Engineer: The binder covers a patch of loops, strands and a stretch of helix on RmlC, a dTDP-4-dehydrorhamnose 3,5-epimerase from an uncultured Caudovirales phage.

The target sequence is: MEKPYQLLQPVFKDHRGSFTPIKLSDKWVQSNISINDDIFVFRGLHYQEGPMAQTKLLSVIQGKIIDFVINLDKESDDFGKMETFVLTSGESVYVPKEYAHGFLTLQSGTIVNYLVDNEYSKEHEGCIQWDTVEEVKEIITKYMRGFNFKVKISDKDTEGITLEEYKNK

The starting minibinder, 68 residues long, is: DDDDDDDEIVEAIKKIFKKILEEALKQGDIDAIMEVYEAFVKKFKDFNPDLIKALGEYYSDVILKYDQ

Analyst: The binder's second and third helices meet that patch, which includes target I39, L106 to S108, K142, Y143 and R145 to F147. Every structure and outcome here is computed, and none is backed by measurement.

Engineer: The first trial pairs Y37H with E57D. Binder Y37 rests on target R145 and F147, while E57 touches target I39 and Q107 and hydrogen-bonds to S108. Would you expect the pair to loosen the binder's hold?

Analyst: Yes, the predicted hold loosens, and the binder's placement becomes uncertain. A smaller, more polar ring or a shorter acid could be responsible, but this trial cannot separate them.

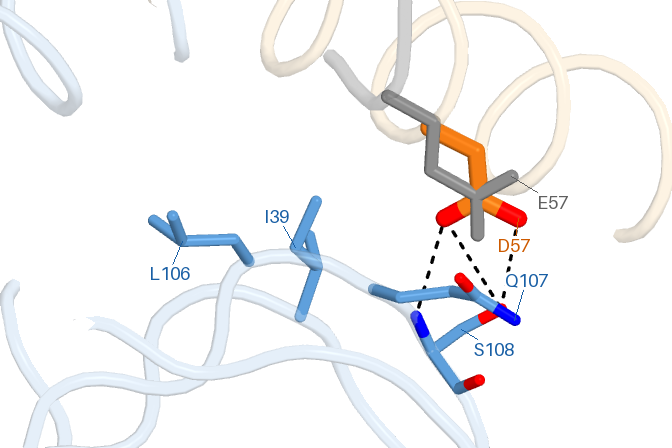
E57D near target I39, L106, Q107 and S108, with the old side chain gray, the new one orange and target residues blue. Only one of the repeated predictions is pictured each time, with dashes for its possible hydrogen bonds; only those that persist from model to model count as bonds in the text.

Engineer: Is E57D alone, shortening the acid that reaches target I39, Q107 and S108, bad news for binding?

Analyst: Yes, it is predicted to be bad news. D57 keeps Q107 and the hydrogen bonds to S108 but loses I39. Elsewhere, contacts form with target F40 and L106, while binder V41 leaves target G146 and I52 leaves F147. Glutamate's extra reach probably seats the helix better. The placement stays clear here, suggesting that Y37H helped unsettle it before.

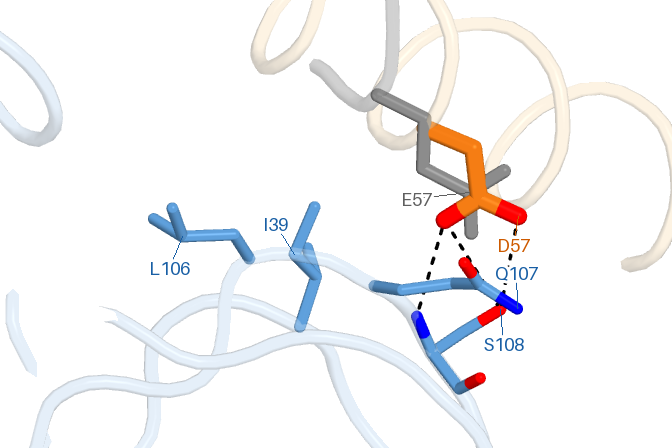
E57D with target I39, L106, Q107 and S108.

Engineer: E57R replaces that same partner of target I39, Q107 and S108. Is it expected to be affinity-enhancing or affinity-reducing?

Analyst: Expected to be strongly reducing, with no reliable bound arrangement. Arginine is longer, positive and a hydrogen-bond donor, so it probably cannot replace an acid accepting bonds from S108. The working design remains the starting one.

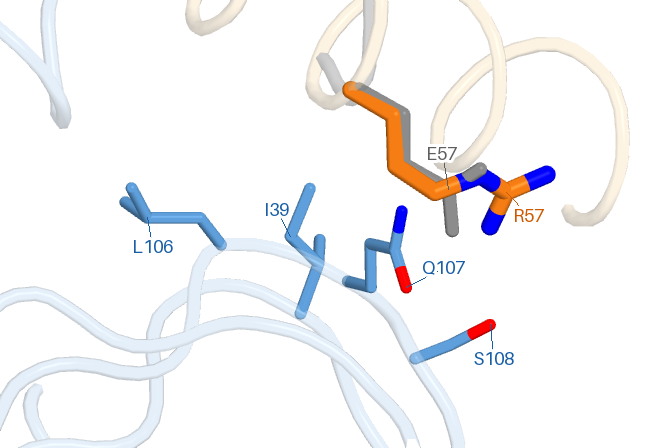
E57R laid onto the earlier design's pose, with target I39, L106, Q107 and S108.

Engineer: Binder E38 forms a salt bridge with target R145 and touches G146. Would you expect E38R to loosen the hold?

Analyst: Yes, the modelled hold loosens, and the binder's position is in doubt. The likely cause is that an attractive charge pair becomes two neighbouring positive charges.

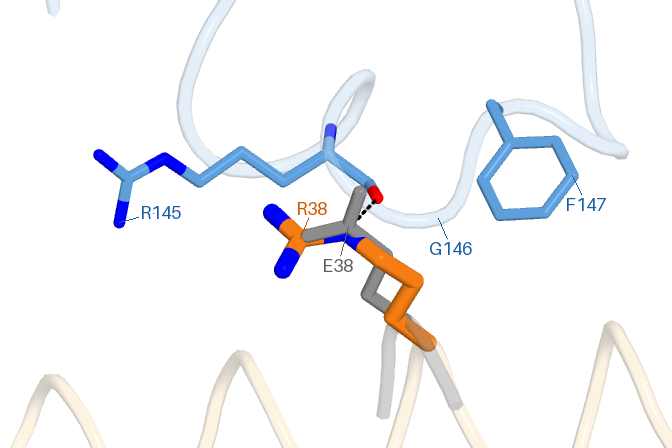
E38R with target R145, G146 and F147.

Engineer: Binder Y59 lies against target Y143 and hydrogen-bonds to the backbone of K142. Is Y59W bad news for binding?

Analyst: Yes, the prediction is unfavorable. Yet W59 keeps those contacts and adds a hydrogen bond to the Y143 backbone, as does binder Y37, while E38 settles against target R145. The contacts do not explain the decline.

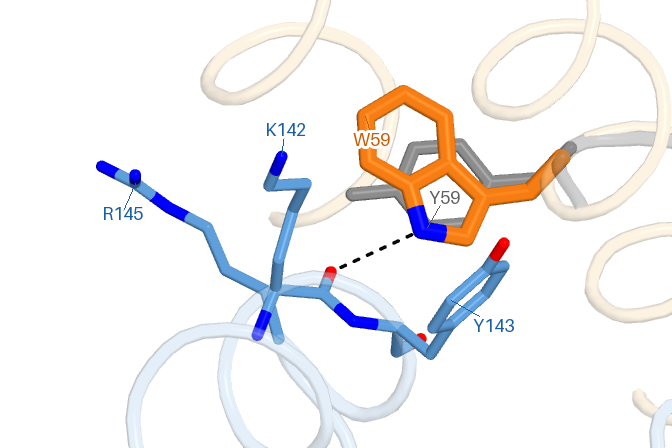
Y59W with target K142, Y143 and R145.

Engineer: Next come M34Q and I63F together. Binder M34 leans on target K142 and R145, and I63 on K142 and Y143. Should the pair enhance or reduce affinity?

Analyst: It is expected to reduce it sharply, leaving no trustworthy placement. Glutamine adds polarity against the target's long side chains, and phenylalanine may crowd Y143. Either could matter.

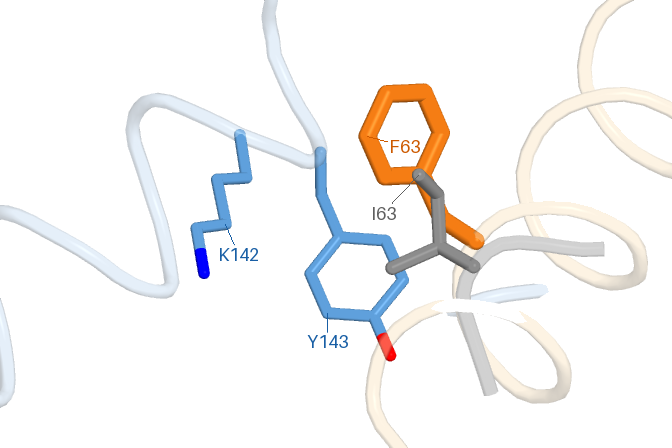
I63F with target K142 and Y143.

Engineer: Binder K53 only grazes target D37, D38, I39 and S108. Would you expect K53N to loosen the hold?

Analyst: No, it tightens the predicted hold, and this becomes the working design. N53 hydrogen-bonds to target D38 and the I39 backbone, and nestles against S108. Binder Y37, E38 and K42 also gain packing with target F40, R145 and G146, respectively. A short amide seems to fit these loops better than a flexible lysine, despite the nearby acids.

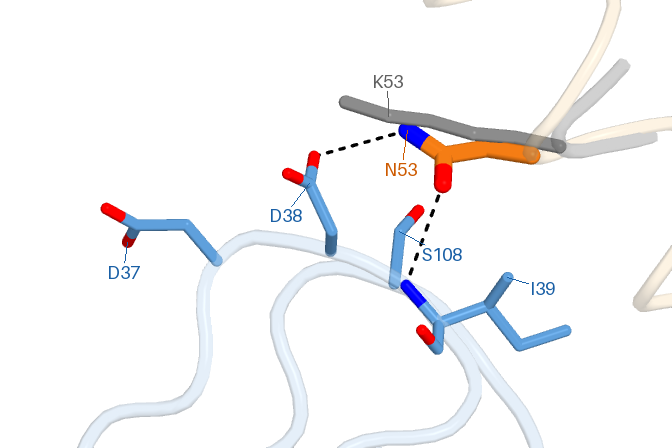
K53N with target D37, D38, I39 and S108.

Engineer: Now take E38Y with L64A. Binder E38 is salt-bridged to target R145, and binder L64 touches target V86. Is the pair bad news?

Analyst: Yes, very bad news for predicted binding, and no convincing complex emerges. Tyrosine gives up the charge pairing and alanine removes most of a hydrophobic side chain, though their shares of the damage are unknown.

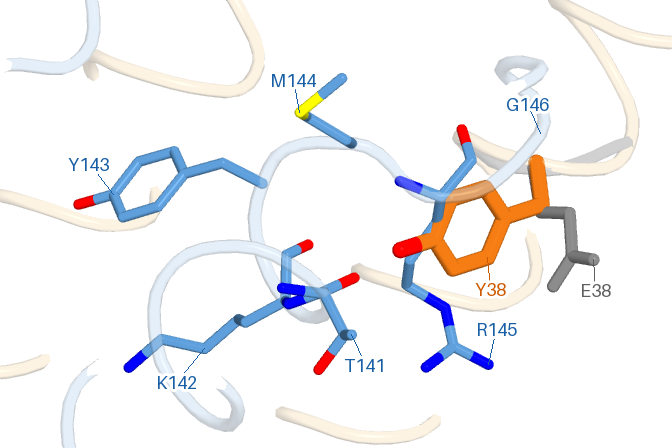
E38Y laid onto the earlier design's pose, with target T141 through G146.

Engineer: Binder G56 just brushes target I39 and F40. Is G56I expected to enhance or reduce affinity?

Analyst: Expected to reduce it greatly, with the binder no longer clearly located. Glycine probably lets the helix approach the target closely, leaving no room for a branched side chain.

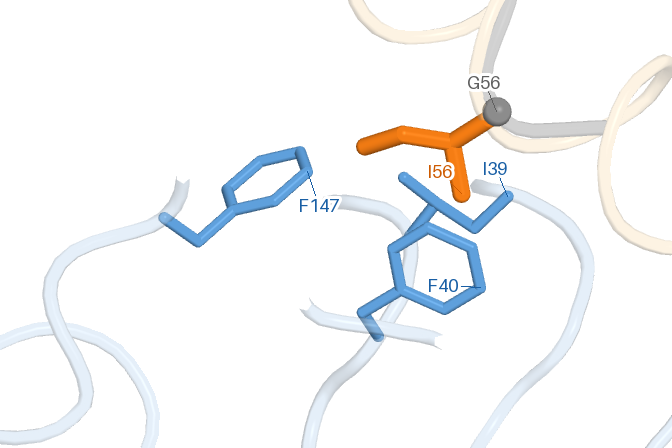
G56I laid onto the earlier design's pose, with target I39, F40 and F147.

Engineer: Would you expect M34K, at the residue leaning on target K142 and R145, to loosen the hold?

Analyst: Yes, the computed hold loosens a great deal, and the docking becomes unreliable. Methionine can lie along the carbon stems of those residues without adding charge, whereas lysine probably suffers repulsion from both.

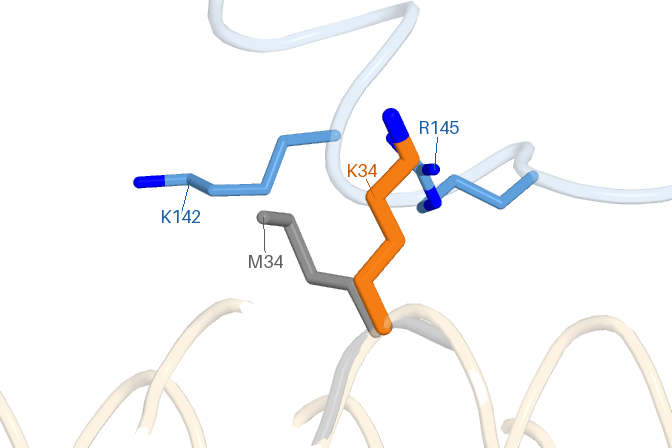
M34K laid onto the earlier design's pose, with target K142 and R145.

Engineer: Is L64N, at the binder's contact with target V86, bad news for binding?

Analyst: Yes, it is predicted to be very bad news, with no dependable placement. Valine offers an amide nothing to hydrogen-bond with. The site seems to need a sizeable nonpolar partner, which also fits the trial containing L64A.

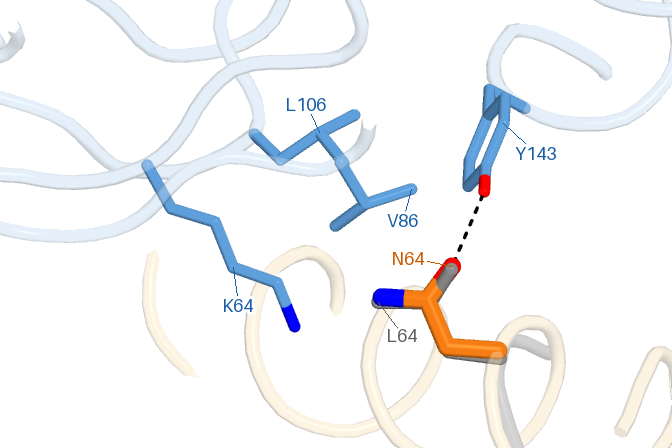
L64N with target K64, V86, L106 and Y143.

Engineer: M34Q returns with S60V. Binder M34 touches target K142 and R145. In the working design, S60 sits against target F40, L106 and Y143 and hydrogen-bonds to the L106 backbone. Is the pair enhancing or reducing?

Analyst: Expected to be affinity-reducing. Q34 touches and hydrogen-bonds to R145 but loses K142. V60 keeps serine's neighbours without its hydrogen bond, and binder Y37 loses target F40. Any of these losses could contribute. Since Q34 allows a clear placement here, I63F looks more suspect in the earlier pair, although the backgrounds differ.

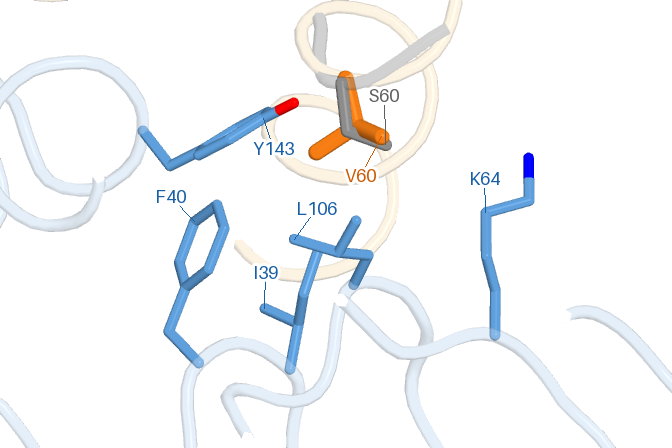
S60V with target I39, F40, K64, L106 and Y143.

Engineer: Would you expect Y59M to loosen the hold, given the tyrosine's contact with target Y143 and its bond to the K142 backbone?

Analyst: Yes, the predicted hold is far looser, and the bound position is unresolved. Methionine lacks both ring and hydroxyl. As tryptophan also fell short, tyrosine's particular shape and donor position probably matter.

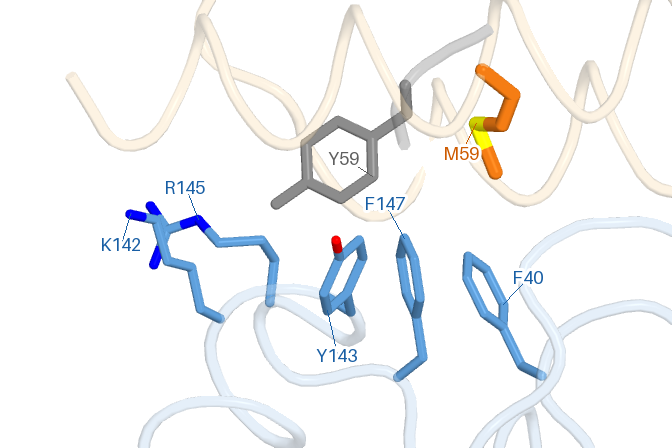
Y59M with target F40, K142, Y143, R145 and F147.

Engineer: Now Y59M is combined with L64P, changing the binder's contacts with target K142 and Y143 and with V86. Is that bad news?

Analyst: Yes, the predicted loss is large, again without a credible complex. Proline could distort the third helix, but Y59M was very damaging alone, so this says little about proline's own effect.

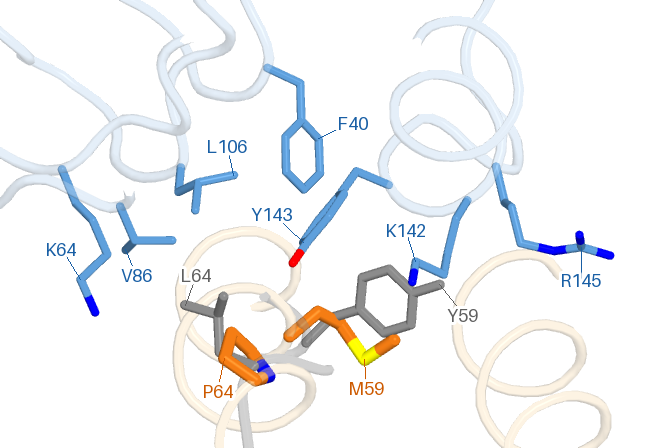
L64P and Y59M laid onto the earlier design's pose, with target F40, K64, V86, L106, K142, Y143 and R145.

Engineer: E38N and I63W alter the salt bridge to target R145 and the packing against K142 and Y143. Are they expected to enhance or reduce affinity?

Analyst: Expected to reduce it severely, and the binder finds no settled position. Neither edit is isolated, but the result fits a need for negative charge at binder position 38, limited room at 63, or both.

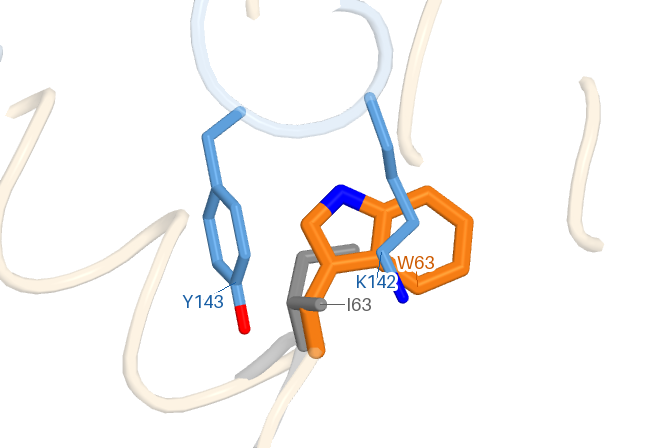
I63W with target K142 and Y143.

Engineer: Binder V41 rests on target G146 and F147, and G56 skims I39 and F40. Would you expect V41A with G56S to loosen the hold?

Analyst: Yes, the modelled hold loosens greatly, and the placement cannot be trusted. Alanine may leave a gap over F147, while even serine may be too large at position 56. The pair does not tell us which.

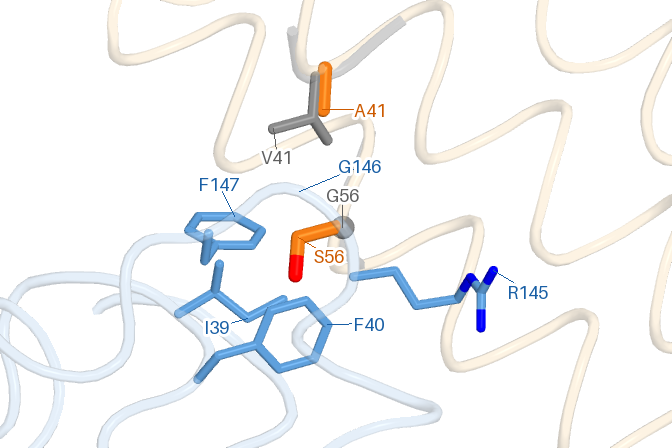
V41A and G56S laid onto the earlier design's pose, with target I39, F40, R145, G146 and F147.

Engineer: Binder Y37 now lies against target F40, R145 and F147. Is Y37F bad news for binding?

Analyst: No, it is predicted to be good news, and it joins K53N in the working design. F37 keeps the same neighbours, so the contacts alone do not explain the gain. The hydroxyl had no hydrogen bond to the target, and a nonpolar ring may sit more easily beside the phenylalanines. That also fits the setback involving the more polar histidine.

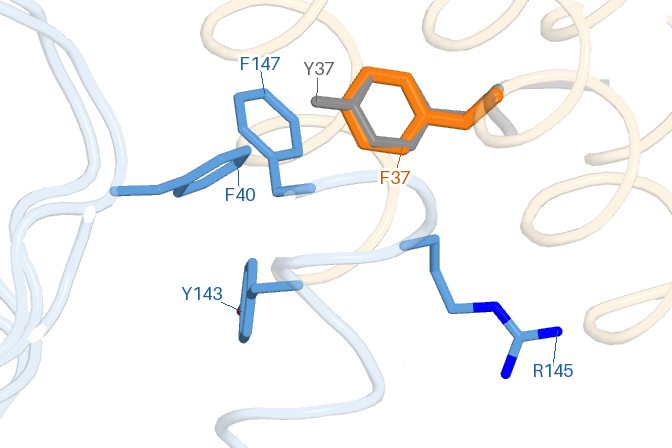
Y37F with target F40, Y143, R145 and F147.

Engineer: Consider D4E with I63L. Binder D4, in the first helix, makes no lasting target contact, and I63 touches target K142 and Y143. Is the pair expected to enhance or reduce affinity?

Analyst: Expected to enhance it, and both edits are kept. E4 still has no stable contact, and L63 touches the same residues as isoleucine did. Leucine favors helices and may fit better without the bulk of an aromatic ring, but neither edit can be credited alone.

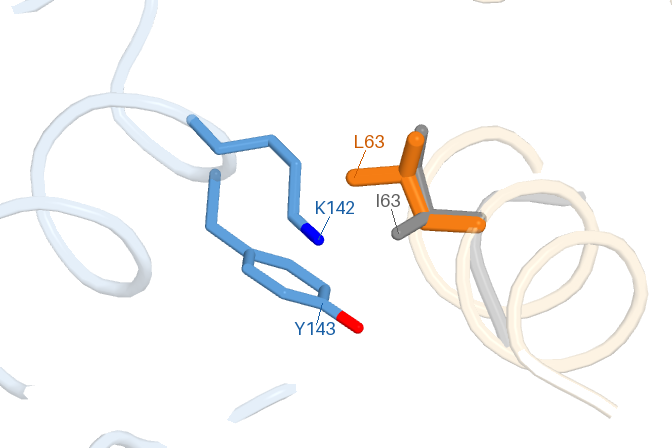
I63L with target K142 and Y143.

Engineer: Which design comes out best overall?

Analyst: The one carrying D4E, Y37F, K53N and I63L. Its predicted binding is far better than the start's, and its interface is modelled with confidence.

Its sequence is: DDDEDDDEIVEAIKKIFKKILEEALKQGDIDAIMEVFEAFVKKFKDFNPDLINALGEYYSDVLLKYDQ

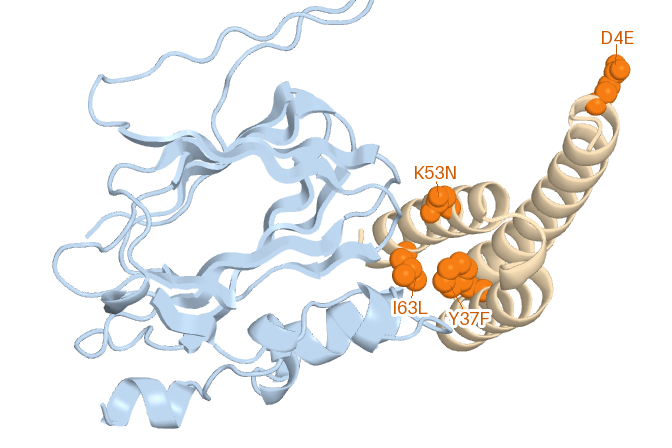
The whole final complex, with the target pale blue, the binder pale orange and side chains that differ from the start as orange spheres.

Engineer: What does this target want from a binder?

Analyst: The predictions favor a nonpolar core. Binder F37, V41 and I52 cover target F147, M34 and L63 lie along target K142, and L64 meets target V86. Tyrosine suits position 59, touching target Y143 while bonding to the K142 backbone. Small residues appear to suit the close approach, with glycine at 56 and serine at 60.

Around that core, they favor polar groups of matching length and charge: N53 for target D38 and the I39 backbone, E57 for target S108, and E38 for target R145. Binder D61 and D67 also form salt bridges with target K64 and K142, though neither is varied here.

They disfavor positive charge at binder positions 34, 38 and 57, a shorter acid at 57, bulk at 56, replacing Y59 with tryptophan or methionine, and a polar residue at 64. Large rings at 63 and a smaller residue at 41 also look risky, though that evidence comes only from paired edits.